# A nanobody against a Spirosoma LytTR regulator

The starting design is a 114-residue nanobody set against the helices and strands of a LytTR family transcriptional regulator from Spirosoma, possibly a single domain of that protein. Every complex described here is a computed model, and every outcome is a prediction rather than a measurement.

Target sequence: MFPVSTQEAAYFTIEDGLSCMITFDGRKLPLSQTLDVIEEQLDPHQFYRANRQYLIAFGAVKEVEPYYTRKLAVKLKSVKSETVFVSREKSTSFLHWLENR

Starting design: DVQLQESGGGLVQAGGSLRLSCAASGSILNVITMGWWRQAPGKEREFVARIAMGYGTELADSVKGRFTISIDSAENTLALQMNRLKPEDTAVYYCFAIYRRPYWGQGTQVTVSS

A model of the two together, with the target as the first chain:
């Protein structure tokens, strides 16, 4: 059960071993579930598991840039302006997820 | 921002061919990926084809061998050559591009009659 609507969530991350929801307005809301469990509860059309540390909303994606050999750097719209990296192995899946709208 | 304009749709008989074009307002050489999705009435959007600059092309299994995707950098357009068309290819075809963020066109109707 999430403390707020998932429409308010920009991304989920791990800080100090604890899962957190980061809202678009900058709130950090600690969660008791792992990112793996959280991912299973979210709409995969609206959220993508970018890597072990980050589960990001489509609405949070600001810009995408190539990064090294076939990796992607994803700049987020969050207050923190996080950059999240997508591995070479996941880049095609990530781009497909962005396109499917 | 970037605008995408599709053209080339229309009515064609089964077995026929059509060539779709997508004109982009930004330089096509700056895209990460560009391609086509389609949506038939009452169905979910379906991937058709993409070109990823520096990474290669991909076609949906349902269109392999019949469709070809290409970029004309001189005309700054993306093209989809559709051969041996089937009634099942009837759909609105949408151009998409990812420059630094995703953009979509408004779509062009392709109708394949028996």
């Amino acid at each position: 059960m999430f403390p707020v609507s998932t429409q308010e969530a920009a991304y989920f991350t791990i800080e100090d071993g604890l899962s957190c929801m980061i809202t678009f307005d900058g709130r950090k809301l600690p969660l008791s579930q792992t990112l793996d469990v959280i991912e299973e509860q979210l709409d995969p059309h609206q959220f993508y598991r970018a890597n072990r540390q980050y589960l990001i909303a489509f609405g949070a994606v600001k810009e995408v840039e190539p990064y090294y050999t076939r990796k992607l750097a994803v700049k987020l719209k969050s207050v923190k302006s996080e950059t999240v990296f997508v591995s070479r192995e996941k880049s095609t899946s990530f781009l497909h997820w962005l396109e499917n709208r | 921002d970037v605008q995408l304009q599709e053209s080339g749709g229309g009515l064609v008989q089964a077995g026929g061919s059509l060539r779709l074009s997508c004109a982009a307002s930004g330089s096509i050489l700056n895209v990460i990926t560009m391609g086509w999705w389609r949506q038939a009435p009452g169905k979910e959007r379906e991937f058709v084809a993409r070109i990823a600059m520096g990474y290669g092309t991909e076609l949906a299994d349902s269109v392999k061998g019949r469709f070809t995707i290409s970029i004309d950098s001189a005309e700054n357009t993306l093209a989809l050559q559709m051969n041996r068309l089937k009634p099942e290819d009837t759909a609105v075809y949408y151009c998409f591009a990812i420059y630094r963020r995703p953009y979509w066109g408004q779509g062009t109707q392709v109708t394949v009659s028996s």

Residues are numbered sequentially along each chain, not by an antibody scheme.

In CDR1, binder I32 rests against target V64, E65, P66 and L95. In CDR2, binder R50 reaches target H96 and E99, while binder Y55 meets target R70. From CDR3, F96, I98 and P102 touch target E99, L98 and F58 respectively, and binder R100 lies along the target strand from E63 to E65. The binder's framework adds W37, R45, F47 and W104, mostly around the target's C-terminal end.

## CDR2 and the target helix

The first design carries R50T. The original arginine forms a hydrogen bond with target H96 and a salt bridge with target E99. This design scores far below the start, and the model cannot place it reliably. Threonine is short and uncharged, so it probably cannot stand in for arginine's reach to the glutamate.

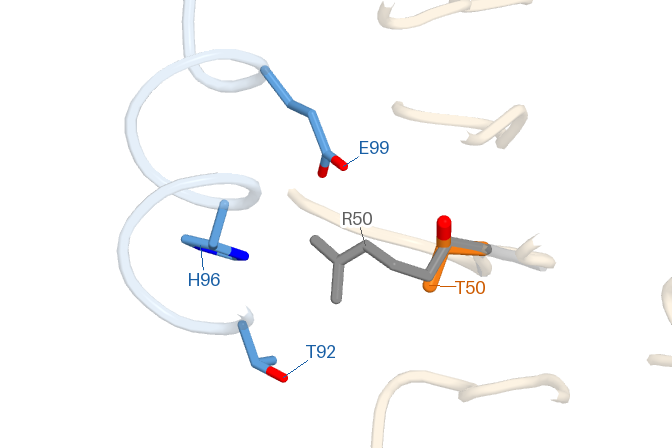
R50T laid onto the earlier pose, with the old side chain gray, the new one orange, and target T92, H96 and E99 blue. In every panel, a dashed line is a polar contact in that particular model; some don't hold up in repeat predictions, and the text doesn't count them.

## CDR1, CDR3 and the target strands

Next come I32L and P102L. Binder I32 touches target V64, E65, P66 and L95, and binder P102 touches target F58. The modelled interaction gets much stronger, and both replacements are carried forward. L32 trades target E65 for L72, and L102 meets target E99, although binder R45 loses its hold on target R101. Leucine may fit the nonpolar patch on the strands better, but either replacement could account for the gain.

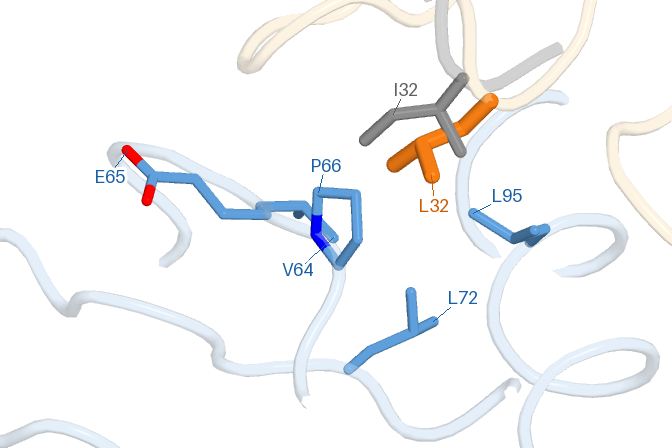
I32L among target V64, E65, P66, L72 and L95.

R100W replaces an arginine that lies against target E63, forms a salt bridge with it, and shares a backbone hydrogen bond with target V64. The design scores below the best design so far. Tryptophan preserves the packing and the backbone bond, but the salt bridge goes, as does one from binder R101 to the same glutamate. Bulk seems a poor exchange for those charge pairs.

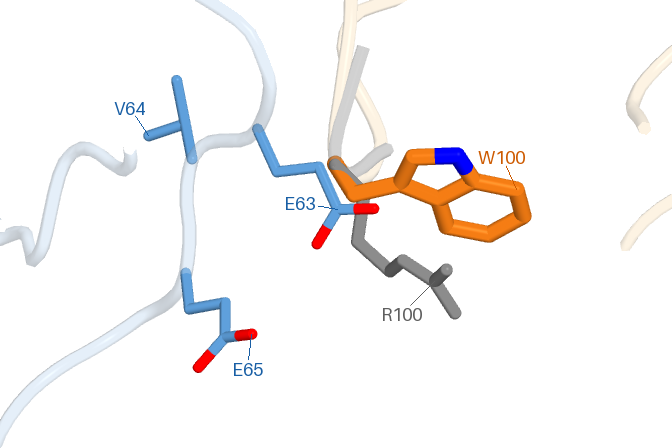
R100W beside target E63, V64 and E65.

I98K and R100K put two lysines in CDR3, where I98 touches target L95 and L98, and R100 holds target E63 and V64. The modelled interaction gets much weaker, with no dependable placement of the binder. R100K conserves charge, so the likelier cause is a new charge against two leucines, though the pair is not separated.

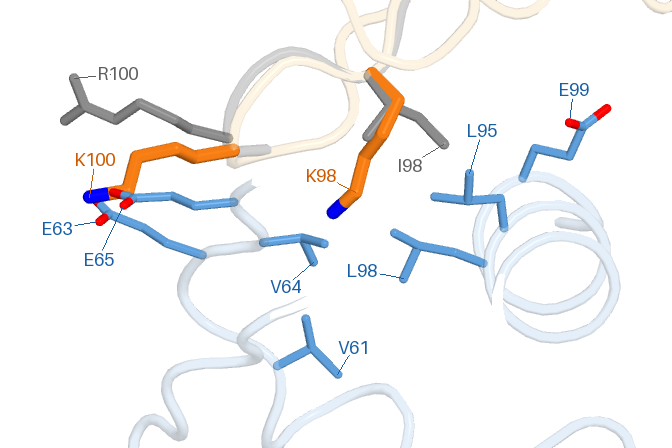
I98K and R100K laid onto the earlier pose, near target E63, V64, L95 and L98.

## CDR2 between the helix and the target loop

E58N changes a binder glutamate that only grazes target H96. The design scores above the best design so far and takes its place. N58 merely brushes target T92, while contacts shift elsewhere: binder W37 and F47 gain target H96, and binder L32 and I98 lose target L95. Removing a negative charge may help near a helix that carries target E99, but the direct contacts do not explain the gain.

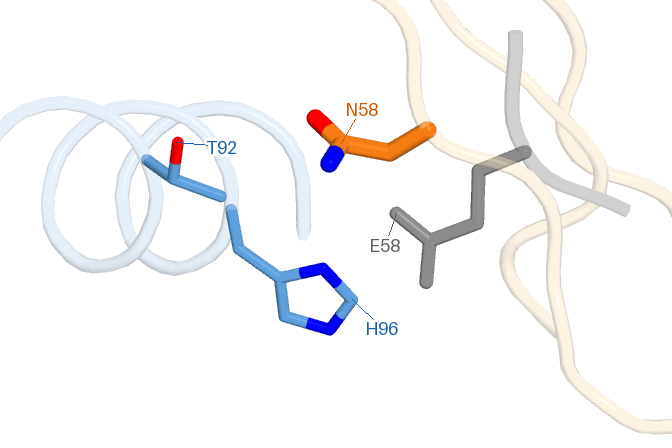
E58N with target T92 and H96.

T33A, M53F and G56I arrive together. Binder T33 skims target L95 and E99, and neither M53 nor G56 has a steady partner. The modelled interaction gets stronger, and all three are kept. F53 settles against target P66, R70, L72 and S91, I56 meets target R70, and A33 stays at the margin. Covering more surface with nonpolar side chains plausibly helps, although no single replacement can take the credit.

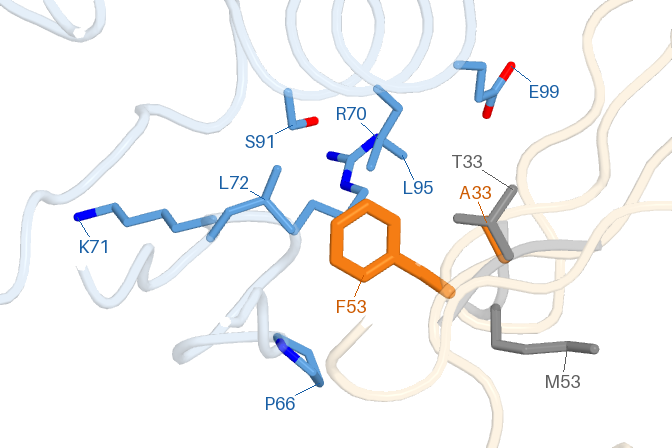
M53F and T33A with target P66, R70, L72, S91, L95 and E99.

## Around target E63 and E99

The next design combines I56T, F96Y and R100P. Binder I56 touches target R70, F96 touches target E99, and R100 touches target E63 while bonding to the V64 backbone. It scores far below the best design so far. T56 nearly loses target R70, and although Y96 adds a hydrogen bond to target E99, binder I98 and L102 lose that residue. Proline keeps the backbone bond, presumably through its carbonyl. Lost packing may outweigh the added bond.

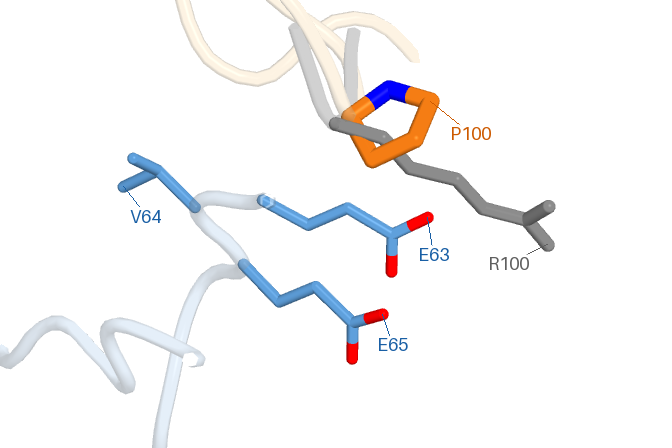
R100P beside target E63, V64 and E65.

R50H, N58G and F96L follow. Binder R50 now lies against target L95 and pairs with E99, N58 brushes target T92, and F96 touches target E99. The modelled interaction gets much weaker. H50 hydrogen-bonds to target E99 and L96 still touches it, while G58 has no lasting contact. Histidine is mostly neutral, so the missing salt bridge is a reasonable suspect.

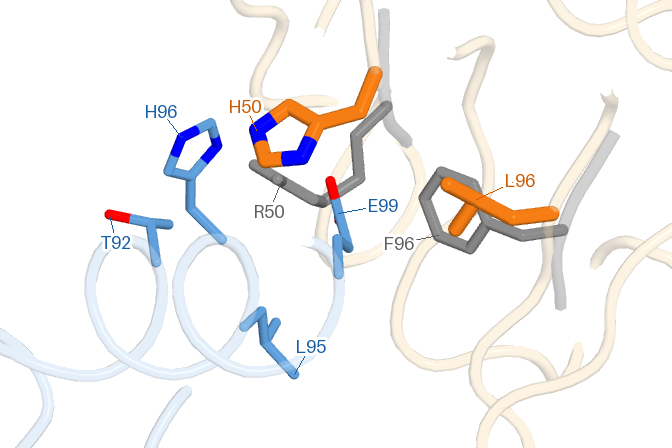
R50H and F96L with target T92, L95, H96 and E99.

I98V and R100N shorten two CDR3 side chains, which touch target E99 and E63 respectively. The design scores below the best design so far. V98 contacts target L98 instead, and the asparagine retains both the E63 contact and the backbone bond to target V64. The cost may lie in shifted packing or in less positive charge beside an acidic strand.

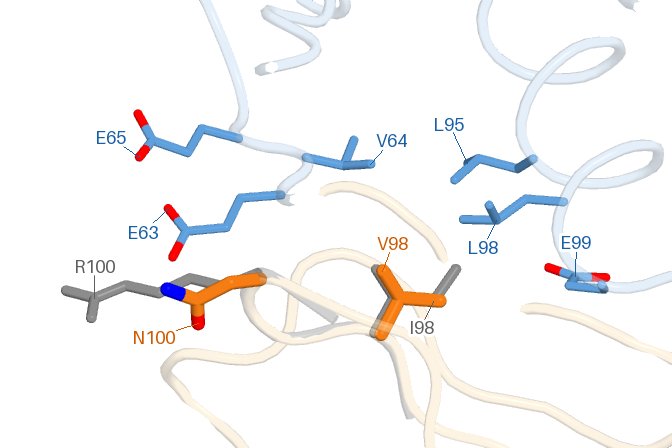
I98V and R100N with target E63, V64, L98 and E99.

R50Y alone replaces the arginine that meets target L95 and E99. The modelled interaction becomes far weaker. Tyrosine leans on target H96 and makes no salt bridge, and new helix contacts from binder F53 and I56 do not compensate. Together with the threonine and histidine results, this suggests that position 50 needs a positive charge within reach of target E99.

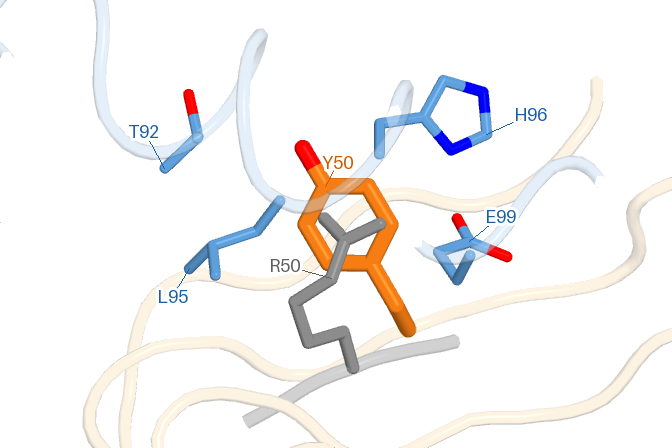
R50Y facing target T92, L95, H96 and E99.

## The patch around target P66 and R70

L32I and F53D act on neighbouring surfaces: binder L32 touches target V64, P66 and L72, and F53 covers target P66, R70, L72 and S91. The design scores below the best design so far. I32 adds target E65 and L95, but D53 only grazes target R70. Aspartate forms no salt bridge with that arginine, and losing the ring's packing is the likely cost.

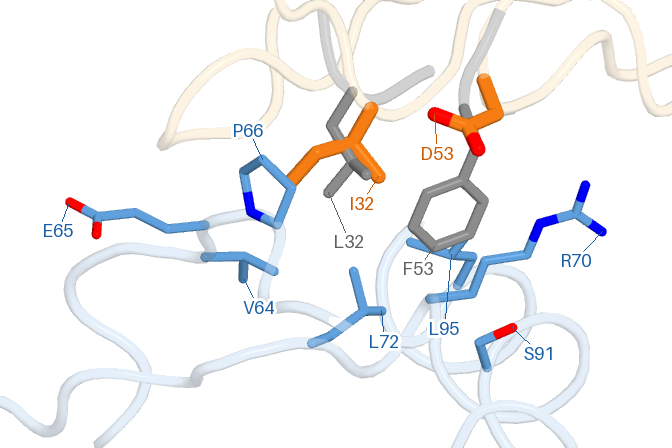
L32I and F53D with target V64, P66, R70, L72 and S91.

Y55S removes a binder ring that now makes only glancing contact with target R70. The modelled interaction is essentially unchanged, and the tyrosine stays. Serine finds no steady partner, which suggests that this side chain contributes little in the current pose.

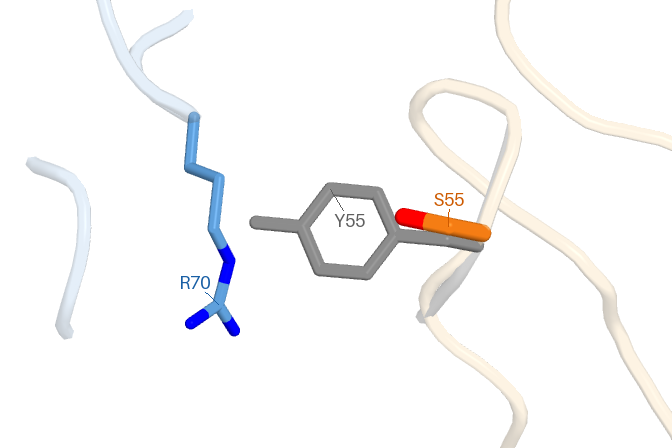
Y55S near target R70.

L32M, F53I and I98V are all nonpolar exchanges. Binder L32 and F53 share target P66 and L72, and I98 touches target E99. The design scores far below the best design so far. M32 keeps its partners and adds target E65, V98 moves to target L98, and I53 retains only target P66. Nonpolar character alone seems insufficient without the size and shape to span the patch.

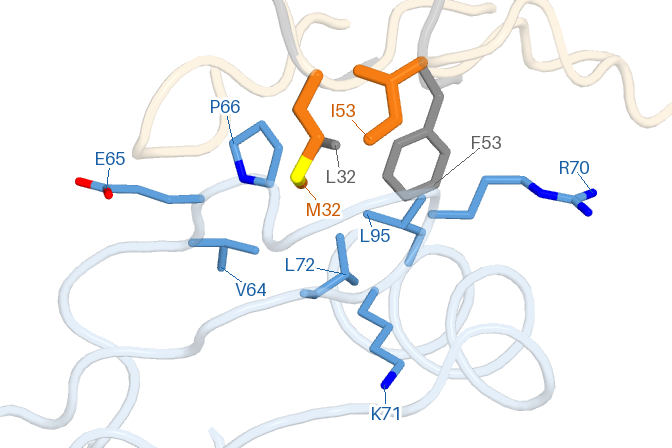
L32M and F53I with target V64, E65, P66, R70 and L72.

L32Y and F53A move the aromatic ring from one position touching target P66 and L72 to the other. The modelled interaction gets much weaker. Y32 trades target V64 for L95, A53 has no stable contact, and binder R100 gains a salt bridge to target E63 but nears the like-charged target K75. A ring at 32 apparently cannot substitute for one at 53.

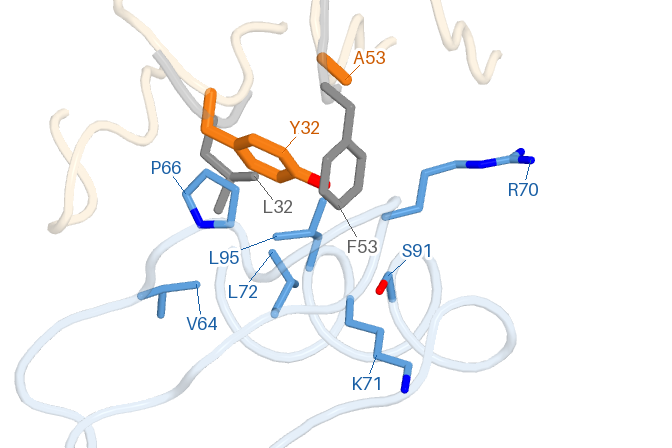
L32Y and F53A with target V64, P66, R70, L72 and L95.

## CDR3 together with the other loops

F53L, F96Y and R101Y alter the binder ring on the target's P66 patch, the ring against target E99, and a binder arginine that skims target K62 and E63. This design scores far below the best design so far. L53 holds only target R70, and Y101 remains peripheral. Y96 again hydrogen-bonds to target E99 as binder I98 loses it. Reduced coverage of the patch probably contributes.

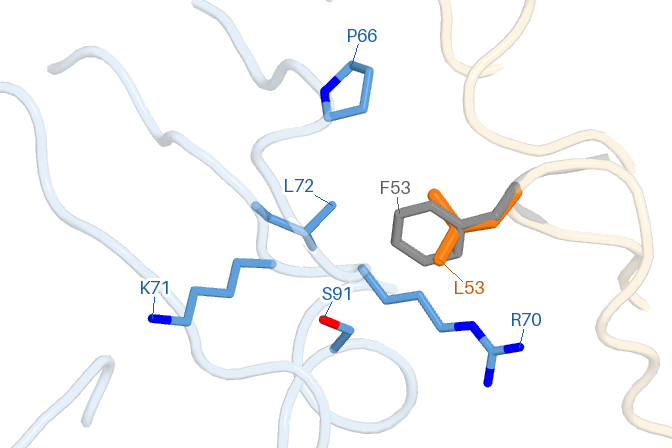
F53L with target P66, R70, L72 and S91.

F53D and R100P change the ring spanning target P66, R70, L72 and S91 and the arginine along target E63 and V64. The modelled interaction gets far weaker. D53 hardly reaches target R70, P100 keeps the strand contacts, and binder I98 loses target E99. The drop exceeds that of F53D with L32I, so proline may add a cost by constraining CDR3.

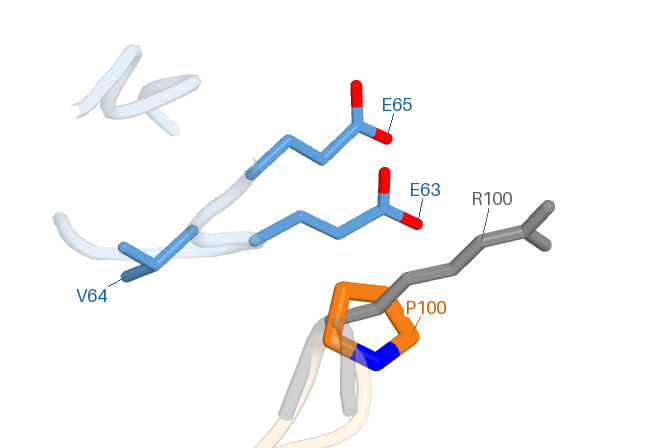
R100P with target E63, V64 and E65.

F53D and I98N put polar groups where the binder has nonpolar contacts with the target's P66 patch and E99. The design scores far below the best design so far, and its position on the target is uncertain. New contacts cannot be read, but giving up packing in two places may leave too little to hold the pose.

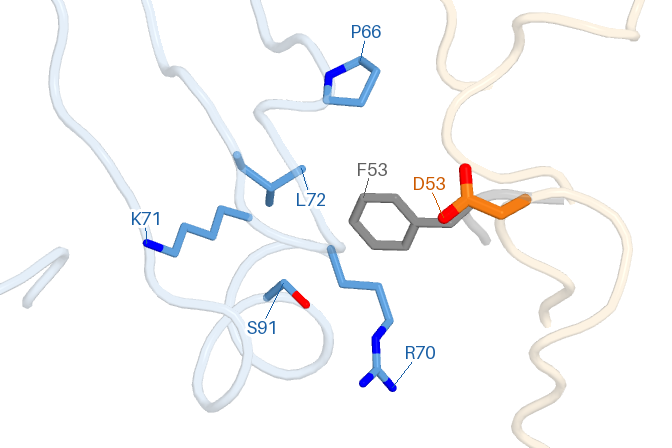
F53D laid onto the earlier pose, near target P66, R70, L72 and S91.

L32F and R100L replace the leucine on target V64, P66 and L72 and the arginine along target E63 and V64. The modelled interaction gets weaker. Both new residues keep the old contacts and add target E65, with F32 also reaching target L95, while binder I98 loses target E99. Placing nonpolar groups against a glutamate while removing a nearby positive charge may cost more than the added contact returns.

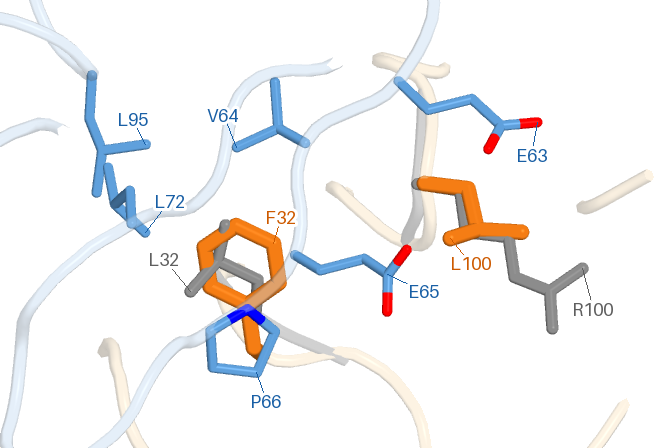
L32F and R100L with target E63, V64, E65, P66, L72 and L95.

## The whole interface

The best design overall carries I32L, T33A, M53F, G56I, E58N and P102L. It scores far above the start, and its interface is predicted with confidence.

Final design: DVQLQESGGGLVQAGGSLRLSCAASGSILNVLAMGWWRQAPGKEREFVARIAFGYITNLADSVKGRFTISIDSAENTLALQMNRLKPEDTAVYYCFAIYRRLYWGQGTQVTVSS

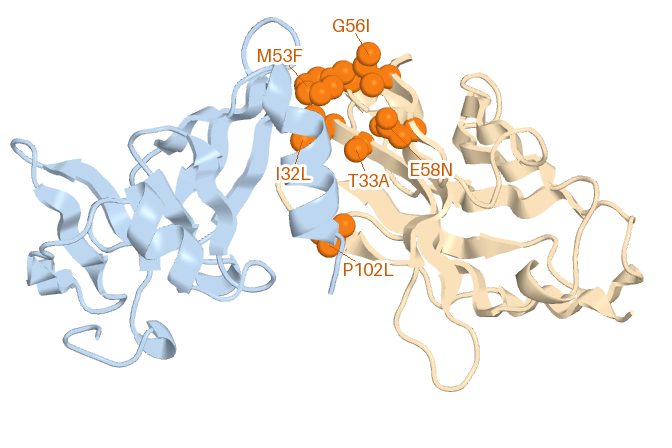
The final complex, with the target pale blue, the binder pale orange, and side chains that differ from the start as orange spheres.

On the target helix, the predictions favor a long, positive side chain at binder position 50 to pair with target E99. Arginine there has the clearest support, since both single replacements score far below it. Binder W37, F96, I98 and L102 surround the same glutamate with aromatic and aliphatic groups, and binder F47 rests against target H96.

On the patch around target P66 and L72, the predictions favor leucine at binder position 32 and phenylalanine at 53, with isoleucine at 56 against target R70, though this evidence comes from combined replacements. Beside target E63 they favor arginine at binder position 100, even though other residues preserve the backbone bond to target V64. At the edges, binder position 58 does better with asparagine than glutamate, and 55 tolerates serine.

The predictions argue against removing either key arginine, shrinking the ring at 53, or making 98 polar or charged. An extra hydrogen bond or a wider footprint does not rescue the designs here that give up these features.